# A nanobody against a Tetragenococcus HTH LysR-type protein

The starting design is a 118-residue nanobody that sits across a loop and neighbouring helices of its target, an HTH LysR-type domain-containing protein from Tetragenococcus. Every structure and binding outcome described here is a computational prediction rather than a measurement.

Target sequence: MKIQDLIYFKHLVDSTSFTKTAETFFVSQPSISLTLKRLEEEFNVQLITRDRTSRNFQLRPEGEILYKNAGKIIDLLTATKQEMDNLETQTVQLGFLPTIGGFYLPKMLPAMSKLTPIYT

Starting nanobody: QVKLEESGGGLVQAGGSLRLSCAASGRGFSLYNMGWFRQTPGKERELVAAISWSGGSTHYADSVKGRFTISRDNAKSTVYLQMNSLKPEDTAVYYCAAVGIFDGENYWGPGTQVTVSS

The two are predicted to dock like this:
């Protein structure tokens, strides 16, 4: 299992489209299909179901578990990278009062994160 | 959070070669899948070549296979497109693009013109 497989799976679930996921990440559609196959083999489960009466695939309960936890793993990796970047960038806090408002403002104002890269 | 700038475009005769470069500024270049797209007036952008963040996987449009090569140098935060055996049909604006492997966010350069004369 690769970390890339979890990322592609999360996006596949979000978009419900193998083709759109492949387009988003600049990879071939077979690469996304192989990601799903590797994950299902790793966990020895089916993660999705294609119902004959449904136009789209559905996320099985095992797939919901993996989706939720993949999201947490990806969030942790993103936060880790951001902490490393803050060591180099010397990110300027907005200088809010000693309440916790100074640390919340970057979380509440995503446009400011493009100017001070704390949460991107 | 990555800014991209292409260079190396210009006018070239059919059968000739060009090398496009895309310099990335900002952090985390090694966490981006990179691609080259091209667009002619009145048509949608098309993917020309892509390379994974690790450099271990590449993908090419059928129209350029065997003629174009994508590569990346993570130490220089640069991606390249070597274009050989150029044809008039390759005339387009070429765009460097990046996608964050975690968030799926796309970033685009301003584009560079490639013109292939017969």
């Amino acid at each position: 299992m690769k970390i890339q497989d979890l990322i592609y799976f999360k996006h596949l679930v979000d978009s419900t489209s193998f083709t759109k996921t492949a387009e988003t990440f600049f990879v071939s559609q077979p690469s996304i299909s192989l990601t799903l196959k590797r994950l299902e083999e790793e966990f020895n489960v089916q993660l999705i179901t294609r119902d004959r009466t449904s136009r789209n695939f559905q996320l099985r309960p095992e797939g919901e578990i993996l989706y939720k936890n993949a999201g947490k793993i990806i969030d942790l990796l993103t936060a880790t990278k951001q902490e490393m970047d803050n060591l180099e960038t010397q990110t300027v806090q907005l200088g809010f009062l000693p309440t916790i408002g100074g640390f919340y403002l970057p979380k509440m104002l995503p446009a400011m994160s493009k100017l001070t890269p704390i949460y991107t | 959070q990555v800014k991209l700038e292409e260079s190396g475009g210009g006018l070239v005769q059919a059968g000739g070669s060009l090398r496009l470069s895309c310099a990335a500024s900002g952090r985390g270049f090694s966490l981006y899948n990179m691609g080259w797209f091209r667009q002619t007036p009145g048509k949608e952008r098309e993917l020309v070549a892509a390379i994974s963040w690790s450099g271990g996987s590449t993908h090419y449009a059928d129209s350029v296979k065997g003629r174009f090569t994508i590569s990346r140098d993570n130490a220089k935060s640069t991606v390249y497109l070597q274009m050989n055996s150029l044809k008039p049909e390759d005339t387009a604006v070429y765009y460097c693009a990046a996608v964050g492997i975690f968030d799926g966010e796309n970033y685009w350069g301003p584009g560079t013109q490639v013109t292939v004369s017969s």

Residues are numbered sequentially along each chain, not by an antibody scheme. The binder's Phe37, Ala50, Ala97 and Val99 gather around Phe26 in the target's loop. Binder Asn33 hydrogen-bonds to the target's Tyr8 and Phe25 backbone, and binder Trp53 to target Gln4. Along the helices, binder Phe102 rests on target Ile7, Ile74 and Leu77, and binder Leu31 on target Lys81. Binder Arg27 forms a salt bridge with target Glu88 and a hydrogen bond to the Asp85 backbone.

Each binder mutant is built from, and compared with, the parent sequence, meaning the best design up to that point.

## CDR1 and CDR3 around the target's loop

What happens to binding on changing methionine 34 to tyrosine and isoleucine 101 to phenylalanine? Predicted binding strength decreases. In the parent, Met34 in CDR1 grazes target Phe26, and Ile101 in CDR3 grazes target Ile7 and Phe25. The mutant cannot be placed reliably on the target. The rings may be too bulky, but their effects cannot be separated.

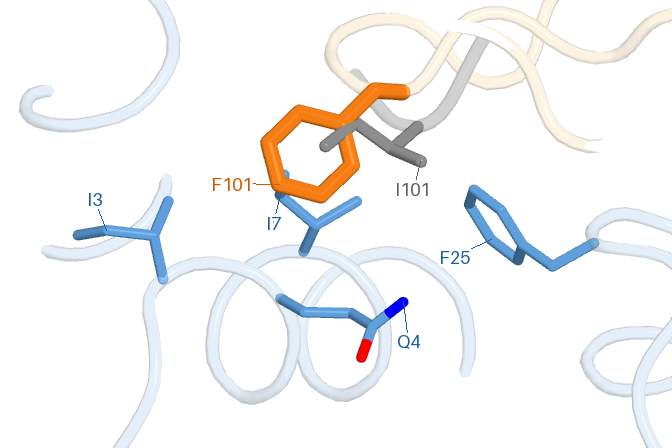
Isoleucine 101 to phenylalanine, with the old side chain in gray, the new one in orange and target Ile3, Gln4, Ile7 and Phe25 in blue. Each close-up shows one of several predicted models, with close polar atoms joined by dashes; some don't hold up in repeat predictions, and the text doesn't count them.

Would you expect glycine 35 to proline, with asparagine 106 to phenylalanine, to loosen the binder's hold? Yes, the modelled hold loosens greatly. Gly35 in CDR1 and Asn106 in CDR3 both lie at the fringe of target Phe26, and no dependable arrangement emerges once they are replaced. Proline restricts the backbone and phenylalanine adds bulk, so either could be responsible.

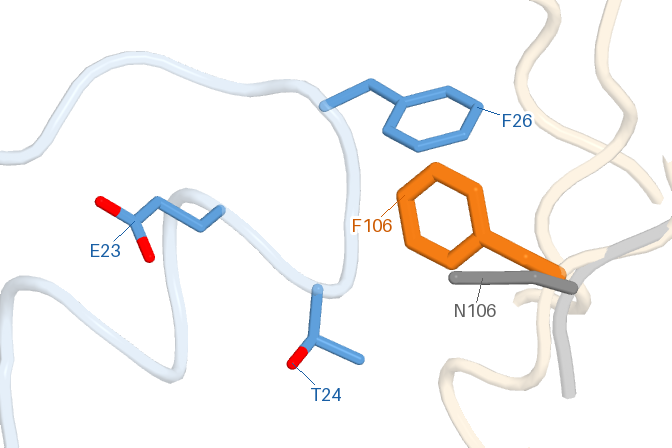
Asparagine 106 to phenylalanine, laid onto the parent's pose beside target Glu23, Thr24 and Phe26.

Is it true that changing valine 99 to methionine and isoleucine 101 to phenylalanine gives a weaker binder than the parent sequence? True, it is predicted to bind less tightly. Val99 in CDR3 sits against target Thr24, Phe25 and Phe26, where the longer methionine may not fit. The mutant's placement is uncertain, however, and its Phe101 could also be the cause.

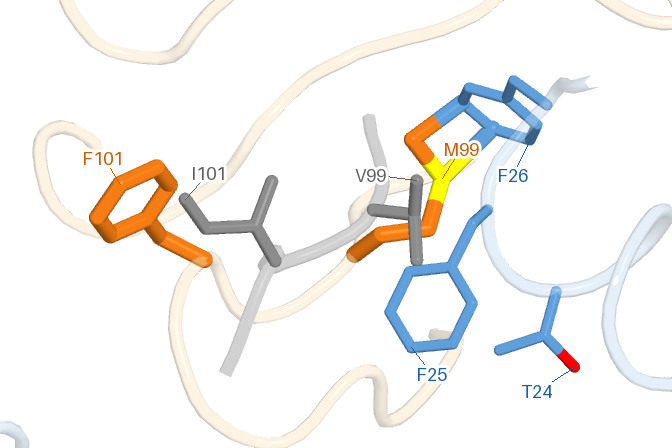
Valine 99 to methionine and isoleucine 101 to phenylalanine, with target Thr24, Phe25 and Phe26.

With asparagine 106 to tryptophan alone, is binding tightened or loosened? Loosened, according to the prediction. The small polar amide only brushes target Phe26. An indole ring might in principle stack on that phenylalanine, but the mutant finds no convincing binding position, which suggests that tryptophan is too large here.

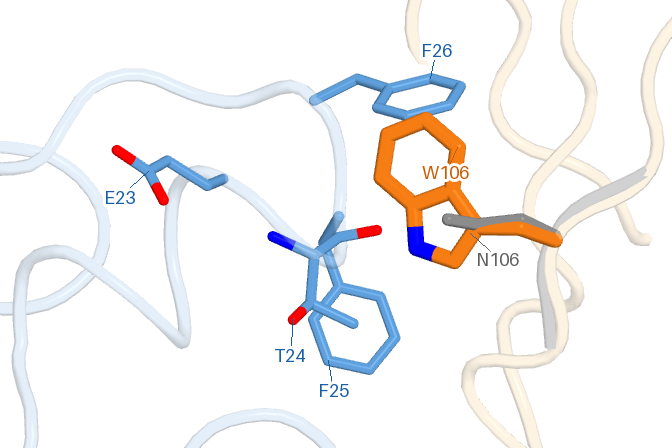
Asparagine 106 to tryptophan, overlaid on the parent's pose near target Glu23, Thr24, Phe25 and Phe26.

Does valine 99 to tyrosine strengthen the binder's hold? No, computed binding gets much weaker. Valine already lies against target Thr24, Phe25 and Phe26, and the tyrosine mutant yields no trustworthy complex. A rigid phenol ring probably needs space that the target's loop occupies.

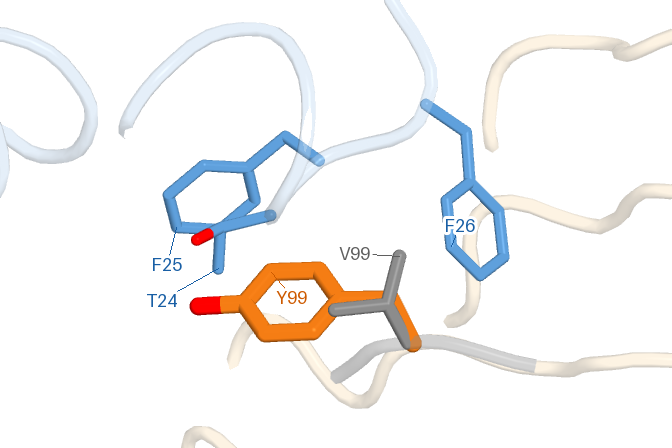
Valine 99 to tyrosine, superimposed on the parent's pose with target Thr24, Phe25 and Phe26.

What is the impact of valine 99 to alanine? Predicted binding strength increases. Alanine keeps the packing against target Phe25 and Phe26 but gives up Thr24, whose backbone now hydrogen-bonds to binder Asn106. Farther away, binder Arg27 loses its bond to the target's Asp85 backbone. The smaller side chain plausibly lets CDR3 settle more comfortably against the loop. Ala99 joins the parent sequence.

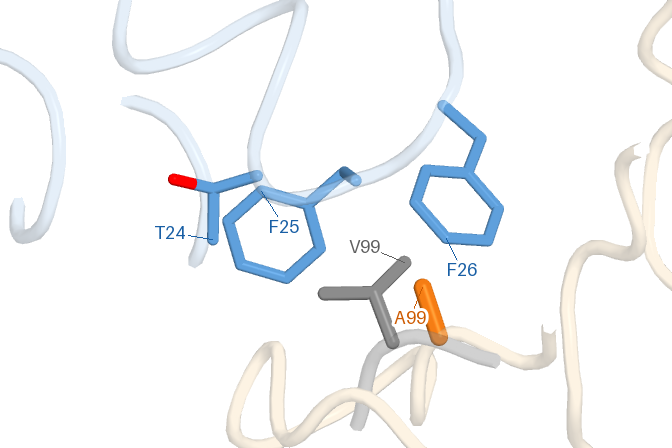
Valine 99 to alanine beside target Thr24, Phe25 and Phe26.

## The charged edge of the interface

Would you expect glycine 28 to aspartate, with serine 57 to aspartate, to loosen the hold? No, the modelled hold tightens. Neither original residue has a steady partner on the target. The new Asp28 in CDR1 forms a salt bridge with target Lys81, although it also lies near the negative charge of target Asp85. Asp57 in CDR2 makes no lasting contact. The bridge is a plausible explanation, but the substitutions are not tested separately here. Both are carried forward.

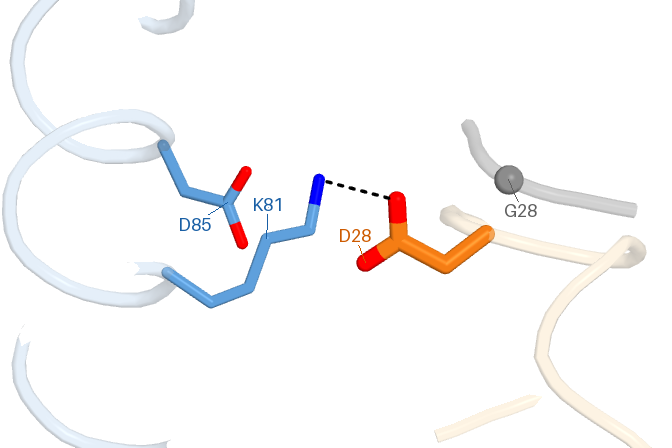
Glycine 28 to aspartate, with target Lys81 and Asp85.

## CDR2 and CDR3 beside target Phe26

Is it true that the alanine 98 to leucine mutant binds less tightly than the parent sequence? True, and the predicted loss is large. Either side chain at this CDR3 position only skims target Phe26, while the mutant loses a salt bridge that the parent makes between binder Arg27 and target Asp85. Leucine may disturb the binder's own loops, as its direct contact explains little.

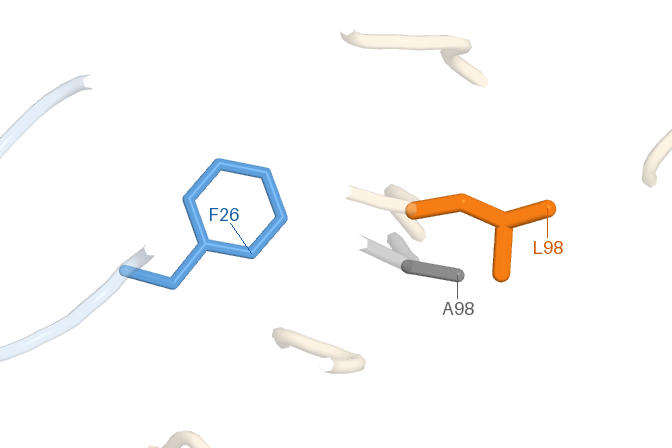
Alanine 98 to leucine near target Phe26.

With alanine 50 to tyrosine, is binding tightened or loosened? Seemingly neither, as modelled. Ala50 in CDR2 lies against target Phe26, and tyrosine keeps that contact while extending to target Val27. There appears to be room for a ring, but the added contact brings no clear benefit, so the parent keeps alanine.

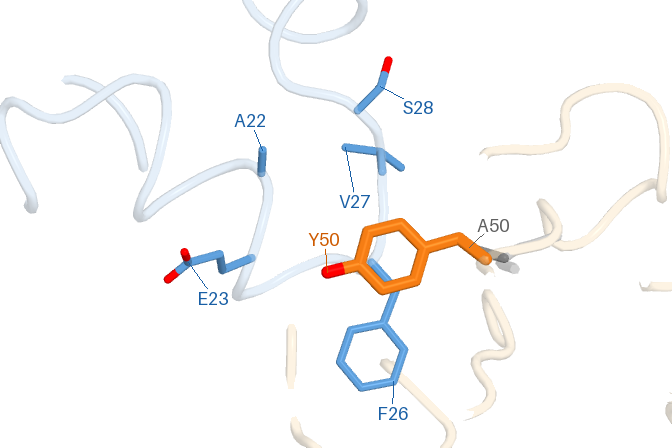
Alanine 50 to tyrosine, with target Ala22, Glu23, Phe26, Val27 and Ser28.

Does isoleucine 101 to valine, together with asparagine 106 to aspartate, strengthen the hold? No, predicted binding gets far weaker. Val101 stays in light contact with target Ile7 and Phe25 but no longer reaches Gln4. Asp106 loses asparagine's hydrogen bond to the target's Thr24 backbone and most of its contact with Phe26. The binder shifts, and its Asp28 now leans on target Lys81. Aspartate's side chain cannot donate a hydrogen bond to a backbone carbonyl, which may explain part of the loss.

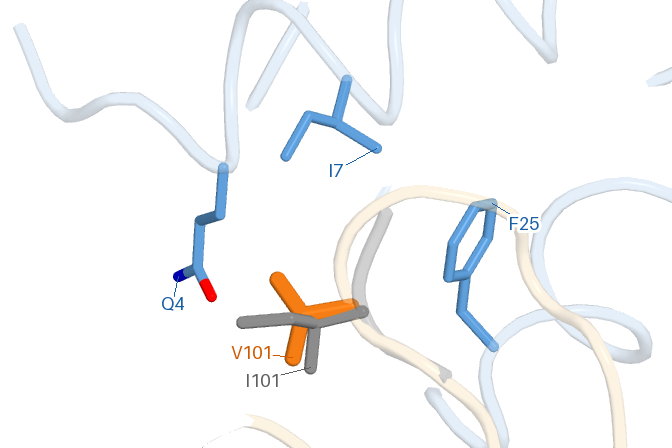
Isoleucine 101 to valine beside target Gln4, Ile7 and Phe25.

How do aspartate 103 to threonine and asparagine 106 to histidine affect binding? Computed binding strength increases. Thr103, like the aspartate, only brushes target His11 and Phe25. His106 keeps the bond to the target's Thr24 backbone and the contact with Phe26, and adds packing against Thr24, while binder Asn33 loses its bond to target Tyr8. Histidine offers both a hydrogen-bond donor and a compact ring, which may suit this spot, though the gain belongs to the pair. Both enter the parent sequence.

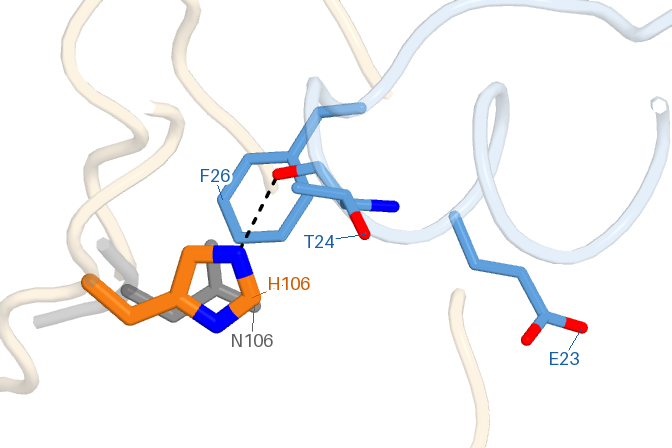
Asparagine 106 to histidine, with target Glu23, Thr24 and Phe26.

Would you expect alanine 99 to leucine, with isoleucine 101 to tyrosine, to loosen the hold? Yes, it loosens sharply in the prediction. In the parent, Ala99 fits against target Phe25 and Phe26, and the backbone of Ile101 hydrogen-bonds to target Gln4. The mutant has no well-defined placement. Crowding at position 99 would match the earlier mutants, although tyrosine may contribute.

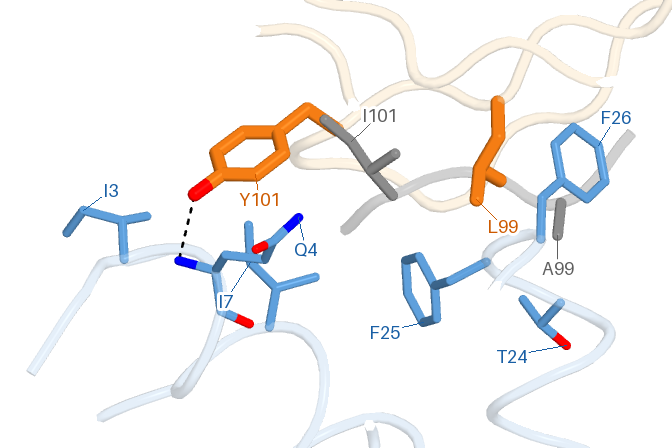
Isoleucine 101 to tyrosine and alanine 99 to leucine, with target Ile3, Gln4, Ile7 and Thr24 through Phe26.

## CDR1 and CDR3 across the helices and loop

Is it true that changing aspartate 28 to asparagine and asparagine 33 to phenylalanine weakens binding? True, the mutant is expected to bind much less tightly. Neutral Asn28 loses the salt bridge to target Lys81. Phe33 trades a hydrogen bond to the target's Phe25 backbone for packing against its Ile7, Tyr8 and Phe25. Elsewhere, new contacts form with target Ile3, Phe26 and Thr78, while others with Ser28, Phe25 and Ile7 disappear. The new packing apparently cannot make up for what is lost.

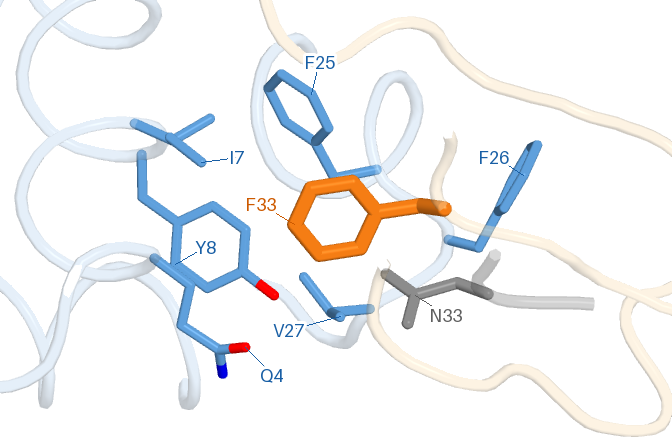
Asparagine 33 to phenylalanine among target Gln4, Ile7, Tyr8 and Phe25 through Val27.

With glycine 104 to asparagine and histidine 106 to valine, is binding tightened or loosened? Greatly loosened, by the look of the prediction. Gly104 lies lightly against target Thr24 and Phe25, and His106 bonds to the target's Thr24 backbone. Valine's side chain cannot make that bond, and replacing glycine may strain CDR3, but the mutant's position is too uncertain to check either idea.

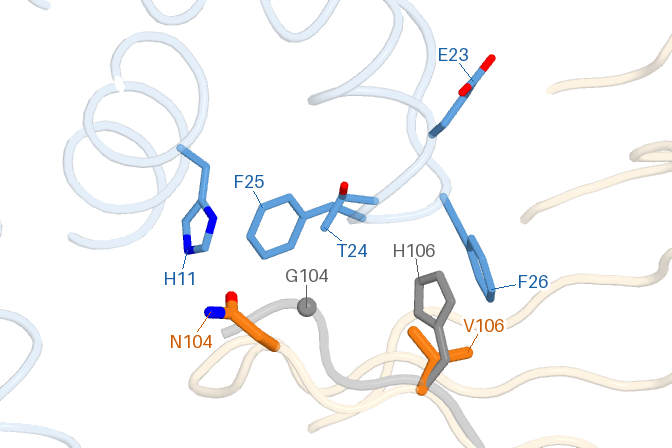
Histidine 106 to valine and glycine 104 to asparagine, laid onto the parent's pose with target His11 and Glu23 through Phe26.

Does leucine 31 to phenylalanine strengthen the hold? No, predicted binding stays roughly where it was. In the parent, Leu31 in CDR1 only grazes target Lys81. The ring rests more fully against that lysine, and binder Asn33 regains its bond to target Tyr8. These gains seem to count for little, and leucine stays.

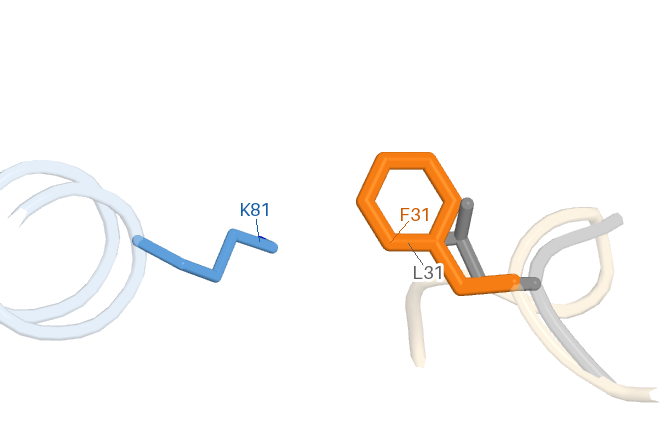
Leucine 31 to phenylalanine next to target Lys81.

What does threonine 103 to serine do to binding strength? It is essentially unaffected in the model. Both small hydroxyl-bearing residues make glancing contact with target His11 and Phe25, and serine also brushes target Thr24. Threonine's methyl group therefore seems unimportant. The parent sequence is unchanged.

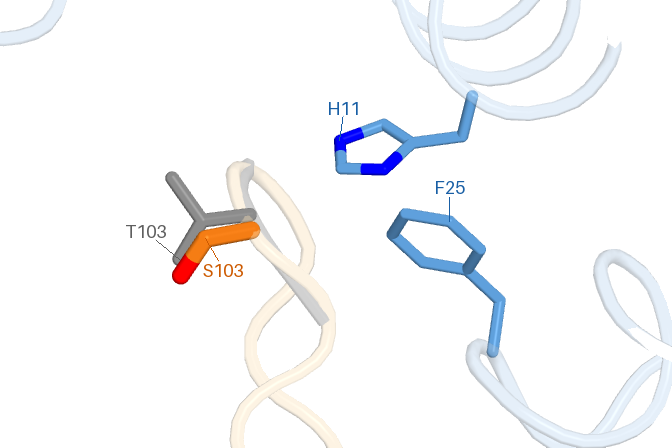
Threonine 103 to serine, with target His11 and Phe25.

Would you expect aspartate 28 to glycine and alanine 99 to valine, both returns to starting residues, to loosen the hold? Yes, the computed hold loosens. Gly28 gives up the salt bridge to target Lys81, while Val99 meets target Phe25 and Phe26 as alanine does. Contacts gained elsewhere with target Ile3, Ile7 and Tyr8 do not compensate. This agrees with the earlier gains at these positions without showing which matters more.

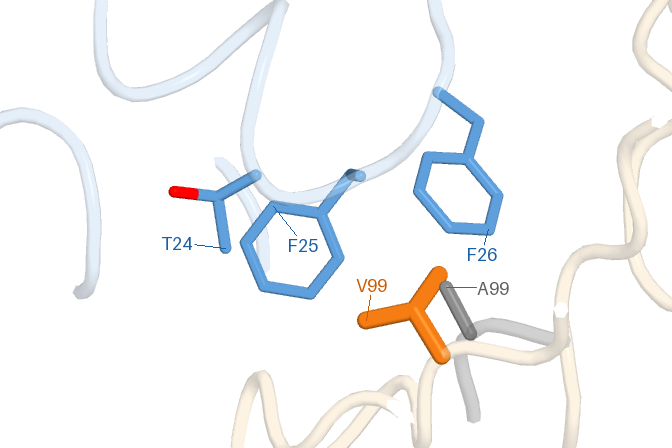
Alanine 99 to valine beside target Thr24, Phe25 and Phe26.

Is it true that the alanine 99 to phenylalanine mutant binds less tightly than the parent sequence? True, predicted binding is far weaker. Alanine's methyl group tucks against target Phe25 and Phe26, and no credible complex forms with a ring in its place. Since tyrosine fares similarly, size is a likelier obstacle than polarity.

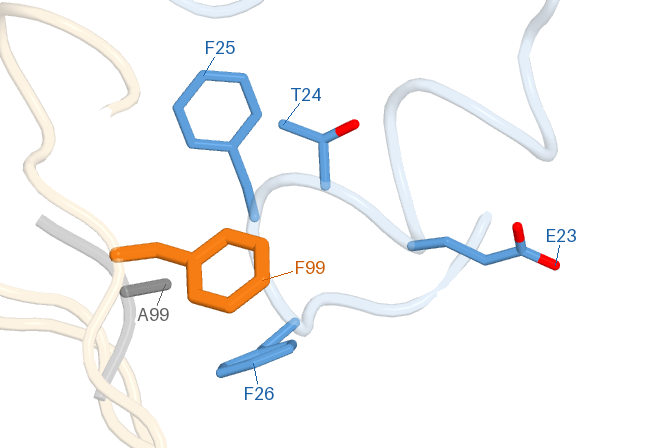
Alanine 99 to phenylalanine, with target Glu23, Thr24, Phe25 and Phe26.

With methionine 34 to phenylalanine, is binding tightened or loosened? Neither, as far as the prediction shows. Both hydrophobic side chains make only marginal contact with target Phe26, so the swap seems to change little at the interface. Methionine is retained.

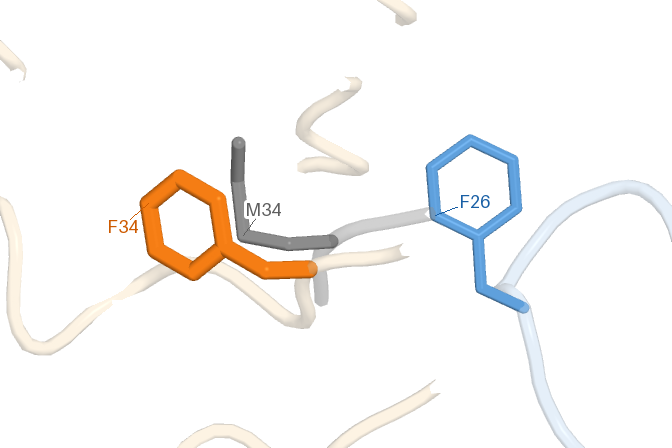
Methionine 34 to phenylalanine near target Phe26.

## The interface as a whole

The best design carries valine 99 to alanine, glycine 28 to aspartate, serine 57 to aspartate, aspartate 103 to threonine and asparagine 106 to histidine. It is predicted to bind far better than the starting design, with moderate confidence in the modelled interface.

Final nanobody: QVKLEESGGGLVQAGGSLRLSCAASGRDFSLYNMGWFRQTPGKERELVAAISWSGGDTHYADSVKGRFTISRDNAKSTVYLQMNSLKPEDTAVYYCAAAGIFTGEHYWGPGTQVTVSS

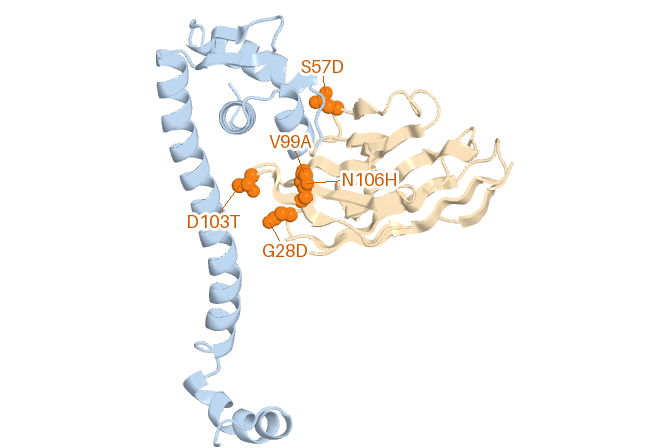
The whole final complex, with the target in pale blue, the binder in pale orange and side chains that differ from the start as orange spheres.

What does this target want from a binder? The predictions favor a close fit around target Phe26, supplied by the binder's Phe37, Ala50, Ala97, Ala99 and His106. The clearest preference is for a small side chain at position 99. At 106, they appear to favor a moderately sized hydrogen-bond donor that reaches the target's Thr24 backbone. They also lean toward an acid at 28, facing target Lys81, and a small polar residue at 33, bonded to the target's Phe25 backbone, though these readings rest mostly on paired substitutions.

Around that core, binder Arg27 pairs with target Asp85, His59 rests on target Val27 and Ser28, the Ile101 backbone bonds to target Gln4, and Phe102 covers target Ile7. The binder tolerates phenylalanine at 31 or 34, tyrosine at 50 and serine at 103, without predicted gain.

The predictions disfavor extra bulk at binder positions 98 and 99, and tryptophan at 106. Every pairing that puts an aromatic ring at 101, or phenylalanine, aspartate or valine at 106, also fares worse. Overall, they favor leaving room for the target's loop and keeping hydrogen bonds to its backbone over adding large hydrophobic side chains.